Single substitutions in a minibinder against a CpXC domain-containing protein

The target is a CpXC domain-containing protein from Bacteroidia.

Target sequence: MYSNFICPKCRNALNVDRHVVFIVEKAEGTRGLLLMSAELGDYSIRNNPQIEIEEGERLEFYCPLCQTRLNVHYHPNLVRVLMVDEQDVESQVLFSRIVGQKSTYLIRDGKVEPFGFESSAYLDALM

Starting binder sequence: SEFEELFDKVEEGIKSGGLDDFIEGIASLMNYLRNNPKKDKKKKKEIRRRIRKLIKIFKKERKKQ

Co-folded model of the target and the binder:
């Protein structure tokens, strides 16, 4: 069982099977569809073959349904979505928009739970 | 029109297809918008709305499985 991931603006669920769907944009303006695992700490991705994503690349993330930008204002490399568990408890999930950077943060009741090998990268900015 | 033919093809693929058809189909529609920069904001908004509806249809179909 895995939680639903929700757009913070339109509040539509972004899940398709075990994936969370985003529109992404490269610096040169090419857009694609990126699917991330719905399992926190799993950094596998799938994307359309026409968009070639390189490790270290910083992507823009957008909601595929309302097209709002998902970046947060307090850190240039973090993206924010909401997560709702089976008990309707809502949390914030932040992750790095830098390809290959394995840092995810679950924020619930003012507490930060880090995931991923590189999670120390942004922890100070969130505490 | 070229867009309507593409849209119909993507819609058909989504109804019968798996995740790969969804990914490639939606991406092709978004790239069409980028490669055909029309000045008409109203048409762009309508196209984005139609793409959004296709995504919702696919999500609903996958939940039935």

All structures and effects on binding described here come from computation rather than from experiment.

The first mutant carries Arg52Ala, in helix 3 of the binder. The starting design cannot be placed reliably on the target, so no contacts can be assigned to Arg52. The mutant ranks better and becomes the parent sequence. Ala52 rests against target Leu65, suggesting that a small, nonpolar side chain lets the helix settle onto this leucine.

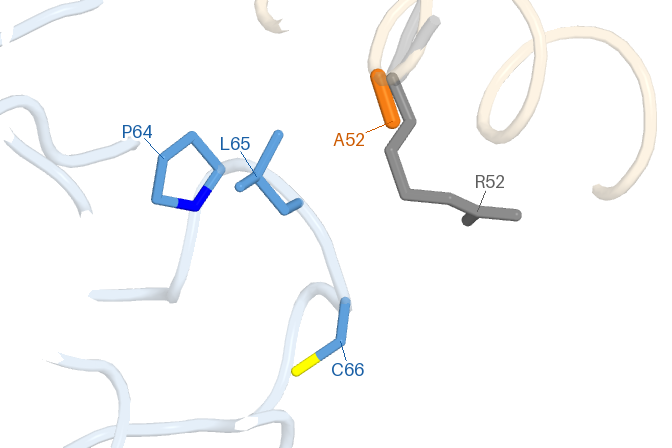
Arg52Ala, with the old side chain in gray, the new one in orange and target Pro64, Leu65 and Cys66 in blue. Each close-up shows one of several predicted models, with close polar atoms joined by dashes; a bond that most other predictions lack is treated as absent in the text.

One turn along helix 3, Ile55Val shortens a side chain that packs against target Pro64 and Leu65. Predicted affinity is far lower. The mutant has no well-defined placement, probably because valine cannot fill this hydrophobic contact as isoleucine does.

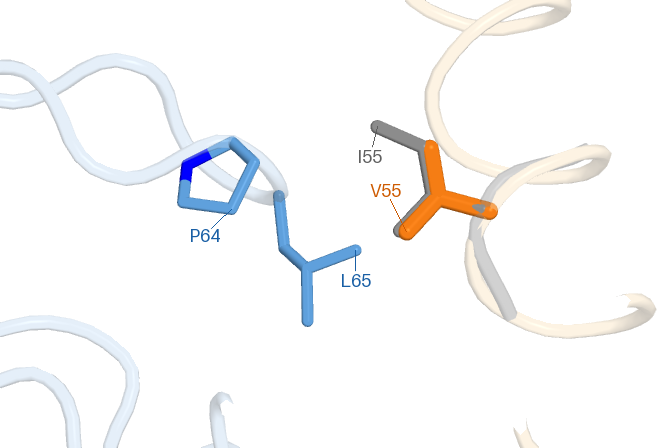
Ile55Val, overlaid on the parent pose, with target Pro64 and Leu65.

In helix 2, Ile23Leu alters a residue that touches target Leu35, Asn47 and Asn48. This mutant comes out far behind in the prediction, and its position on the target becomes uncertain. Because the two side chains are equal in size and similarly hydrophobic, the site seems to depend on the branching of isoleucine.

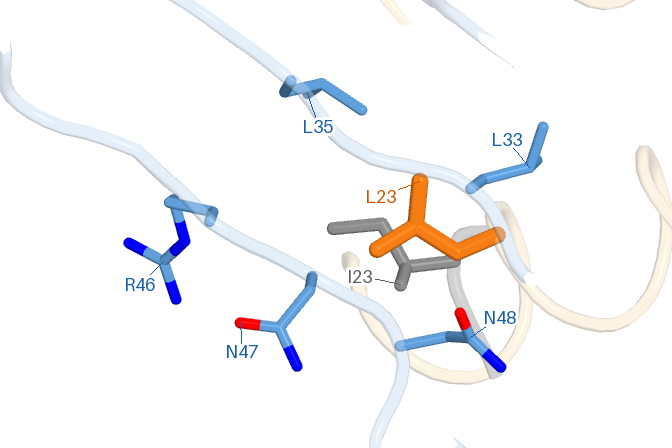
Ile23Leu beside target Leu33, Leu35, Arg46, Asn47 and Asn48.

Arg62His, near the end of helix 3, replaces an arginine that lies against target Asp17 and forms a salt bridge with it. The substitution is expected to hurt. His62 makes no stable contact, and binder Ile23 loses its contact with target Asn47. Histidine, shorter and mostly uncharged, is presumably a poor partner for the aspartate.

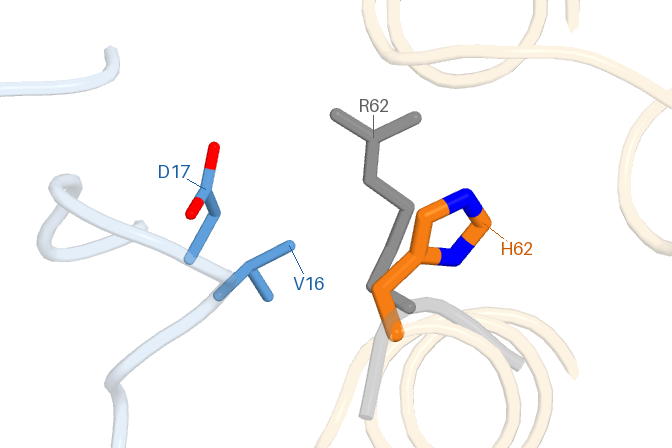
Arg62His with target Val16 and Asp17.

Ala27Ile enlarges a helix 2 residue that sits against target Asn48. The mutant ranks far worse, and no dependable complex emerges. There is probably too little room here for a bulky, branched side chain.

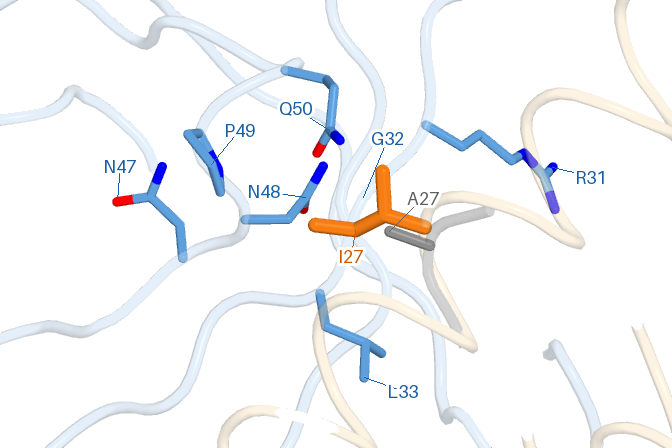
Ala27Ile, overlaid on the parent pose, with target Arg31 to Leu33 and Asn47 to Gln50.

Ala52Ser adds a hydroxyl to the helix 3 alanine that touches target Leu65. Predicted affinity is lower. Ser52 keeps that contact and hydrogen bonds to the backbone of target Pro64, but binder Phe22 and Arg62 stop packing against target Val21 and Asp17, respectively. Binder Arg48 also approaches the like charge of target Arg31. The new bond may not repay the cost of burying a polar group.

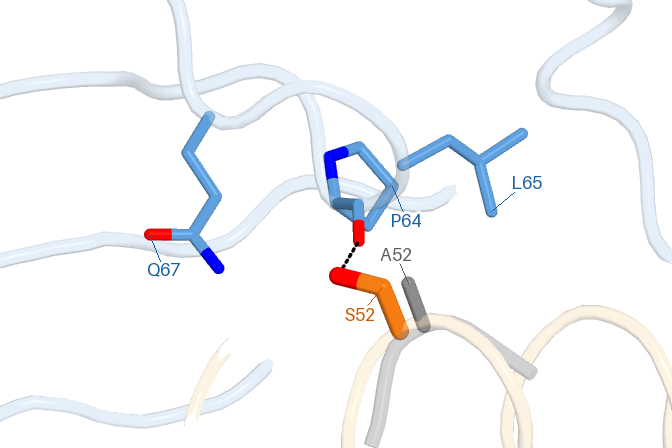
Ala52Ser near target Pro64, Leu65 and Gln67.

Ile55Lys puts a charge where helix 3 meets target Pro64 and Leu65. It is expected to hurt greatly, and the binder no longer adopts a reliable orientation. Taken with the valine mutant, this suggests that the position needs both the bulk and the nonpolar character of isoleucine.

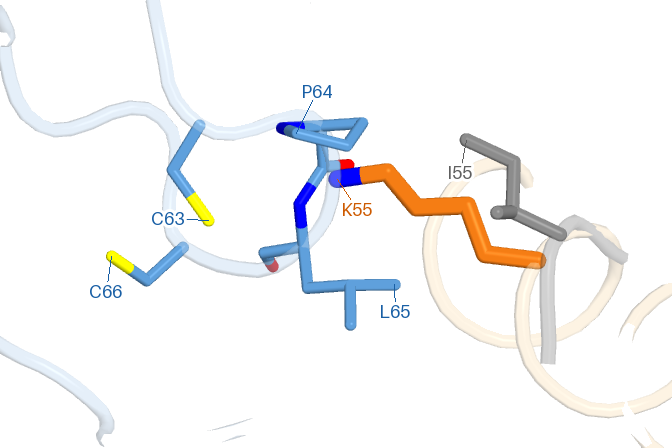
Ile55Lys, overlaid on the parent pose, with target Cys63 to Cys66.

Phe58Asn exchanges a helix 3 aromatic ring, which lies on target Val16, for a small amide. The mutant falls far behind in the prediction. Its binding mode is unresolved, plausibly because asparagine cannot provide hydrophobic cover for the valine.

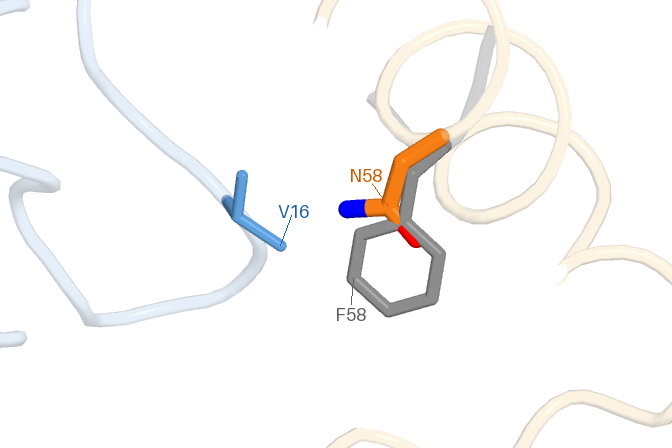
Phe58Asn, overlaid on the parent pose, with target Val16.

Lys59Gln changes the adjacent residue, which hydrogen bonds to the backbone of target Ala13 and Asn15 and touches Val16. Predicted affinity is far higher, and this mutant becomes the parent sequence. Gln59 keeps the backbone bonds, while binder Phe22 takes up contact with target Val16 and binder Met30 leaves target Leu33. A likely reason for the gain is that a neutral side chain avoids confining a charge against this loop.

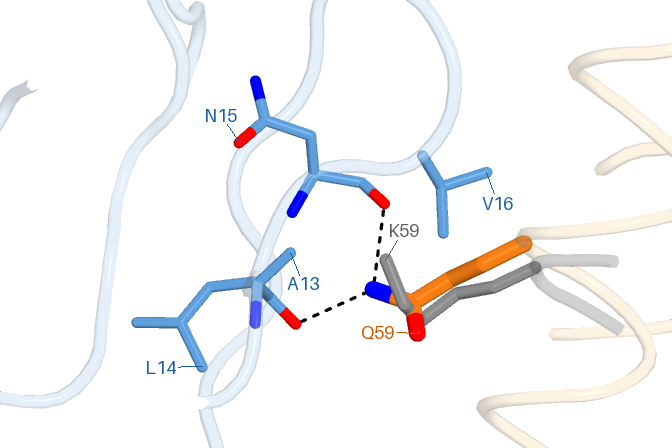
Lys59Gln alongside target Ala13 to Val16.

Ala27Gly removes the helix 2 methyl group that contacts target Asn48. The mutant comes out ahead in the prediction and is the new parent sequence. Gly27 only grazes target Asn48 and Gln50, but binder Ile23 now reaches target Arg46, binder Asn31 meets target Gln50, and binder Arg34 forms a salt bridge with target Glu28. Binder Phe22 and Arg48 lose their contacts with target Val16 and Gln67, respectively. Although glycine usually destabilizes helices, it may allow a closer fit here, consistent with the result for isoleucine.

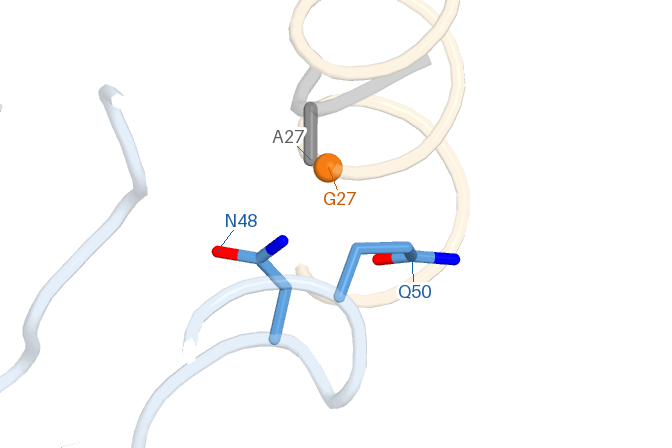
Ala27Gly with target Asn48 and Gln50.

Ala52Arg restores the original helix 3 residue in place of the alanine on target Leu65. It ranks worse than the parent sequence. Arg52 packs against target Pro64, Leu65 and Gln67 and hydrogen bonds to Gln67, yet the salt bridge from binder Arg34 to target Glu28 disappears. The long side chain may gain local contacts at the expense of the overall fit.

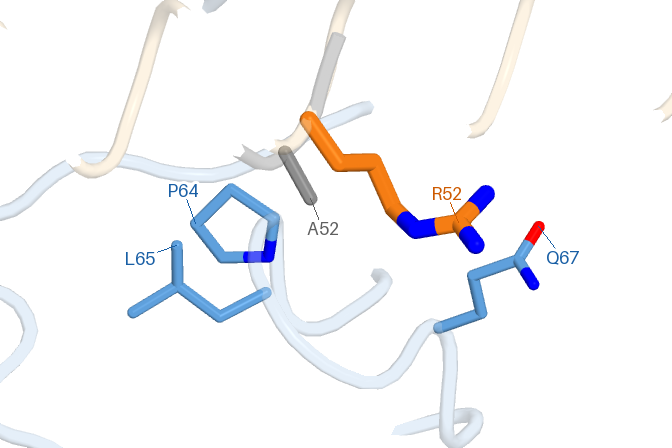
Ala52Arg beside target Pro64, Leu65 and Gln67.

Arg34Gln, in helix 2, replaces the arginine that pairs with target Glu28 and both touches and hydrogen bonds to target Thr30. Predicted affinity is essentially unchanged, and the parent sequence stays. Gln34 lies against target Thr30 and Arg31 and bonds to the latter's backbone, which may offset the lost salt bridge, unless that bridge contributes little anyway.

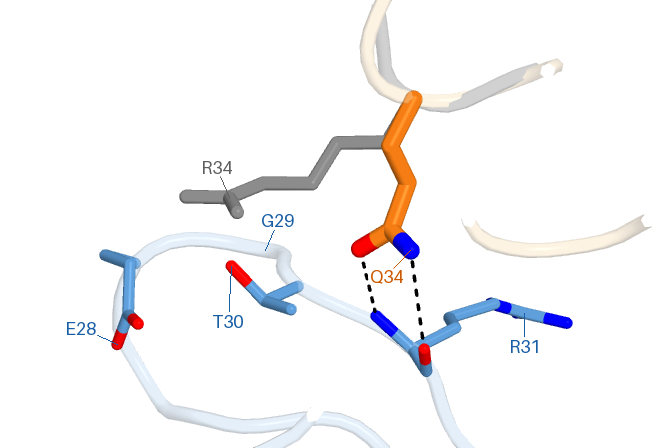
Arg34Gln with target Glu28 to Arg31.

Phe22Trp enlarges the helix 2 ring that rests on target Val21 and Leu33. The mutant comes out behind in the prediction. Trp22 retains both partners and adds target Val16 and Leu35, so the contacts do not explain the result. The larger ring may simply fit less comfortably.

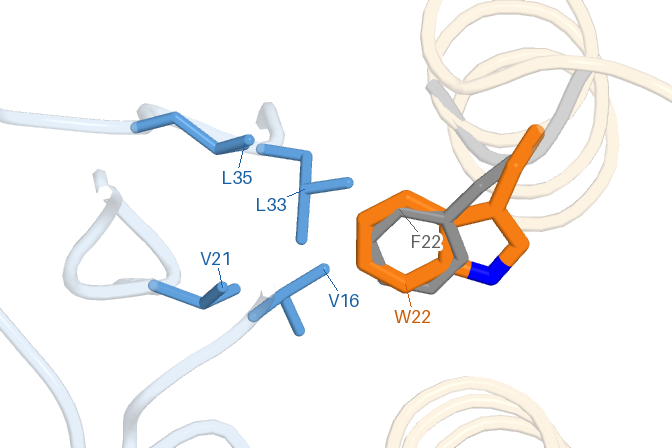
Phe22Trp among target Val16, Val21, Leu33 and Leu35.

Ala52Lys introduces a long, charged side chain at the helix 3 contact with target Leu65. Predicted affinity is much lower. Lys52 still touches the leucine, but binder Arg34 loses its salt bridge with target Glu28. Binder Ile23 gains contact with target Asn47, and binder Arg48 moves away from target Arg31. These shifts hardly account for so large a drop, although every variant here fits a preference for a small, nonpolar residue.

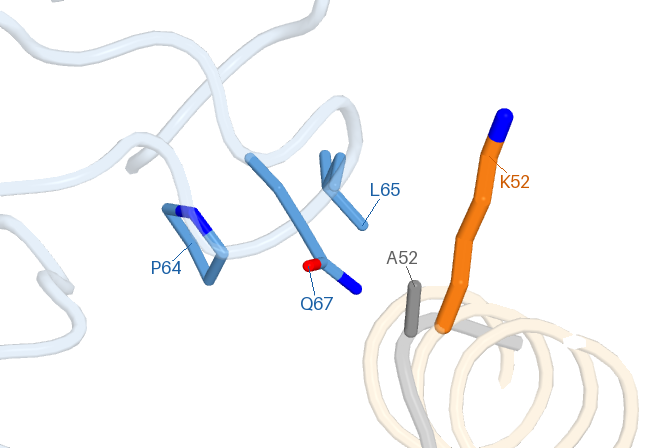
Ala52Lys near target Pro64, Leu65 and Gln67.

Met30Leu alters a helix 2 residue that lies across the target's strand residues Ile23, Arg31 and Gly32. The mutant ranks about the same and is not carried forward. Leu30 touches the same residues, suggesting that either hydrophobic side chain can cover this surface.

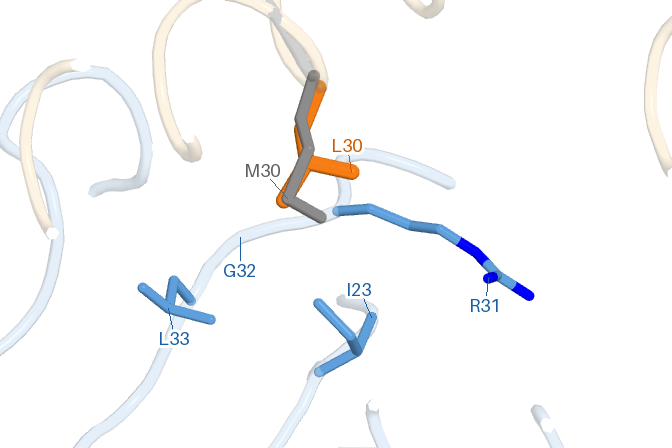
Met30Leu with target Ile23, Arg31, Gly32 and Leu33.

Arg34Ser shortens the helix 2 residue that engages target Glu28 and Thr30. It comes out about level in the prediction, leaving the parent sequence in place. Ser34 makes only glancing contact with target Thr30 and Arg31, so the arginine's polar interactions probably add little net benefit.

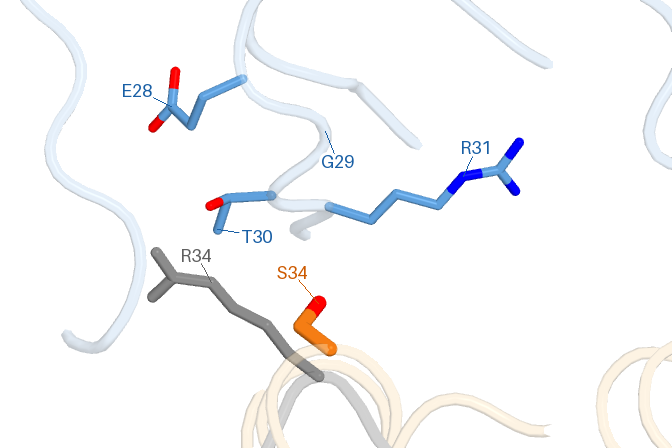
Arg34Ser beside target Glu28 to Arg31.

Gln59Leu removes the helix 3 amide that hydrogen bonds to the backbone of target Ala13 and Asn15. Predicted affinity is about the same, and glutamine is retained. Leu59 packs against target Leu14 and Val16 instead. Binder Leu19 shifts from target His19 to Val16, and binder Arg48 and Ile55 gain contact with target Arg31 and Pro64, respectively. The polar links from binder Arg34 to target Glu28 and from binder Lys56 to target Asn12 are lost. Hydrophobic packing appears able to stand in for the hydrogen bonds, which supports the idea that lysine's drawback is its charge.

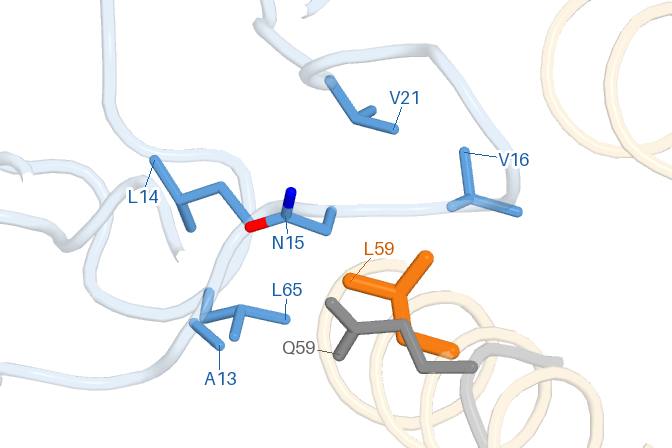
Gln59Leu with target Ala13 to Val16, Val21 and Leu65.

The best design combines Arg52Ala, Lys59Gln and Ala27Gly. It ranks far better than the starting design and has a confidently predicted interface.

Final binder sequence: SEFEELFDKVEEGIKSGGLDDFIEGIGSLMNYLRNNPKKDKKKKKEIRRRIAKLIKIFQKERKKQ

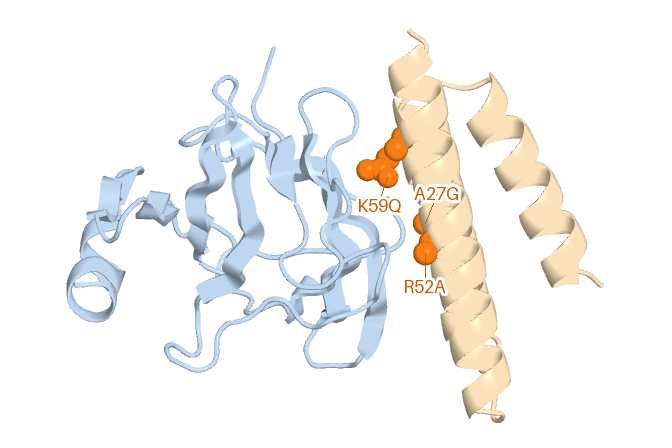
The final complex, with the target in pale blue, the binder in pale orange and the side chains that differ from the start as orange spheres.

Against this target, the predictions favor a closely fitted, largely hydrophobic face formed by binder helices 2 and 3. On helix 2, Phe22 covers target Val21 and Leu33, and Ile23 meets target Leu35, Arg46 and Asn48. Glycine is preferred at position 27, opposite target Asn48, while position 30 accepts methionine or leucine. On helix 3, the predictions favor a small Ala52 and a bulkier Ile55 against target Leu65, Phe58 over target Val16, and Arg62 paired with target Asp17. Position 59 does best with a neutral side chain, either glutamine bonding to the target backbone or leucine packing beside it. Position 34 tolerates glutamine or serine despite the loss of its salt bridge.

The predictions disfavor lysine at binder positions 52, 55 and 59, added bulk at 22, 27 and 52, small polar residues at 52 and 58, histidine at 62, and even the conservative changes tried at Ile23 and Ile55. Additional contacts alone do not ensure higher predicted affinity, and a smaller side chain can be the better choice where a helix lies close to the target.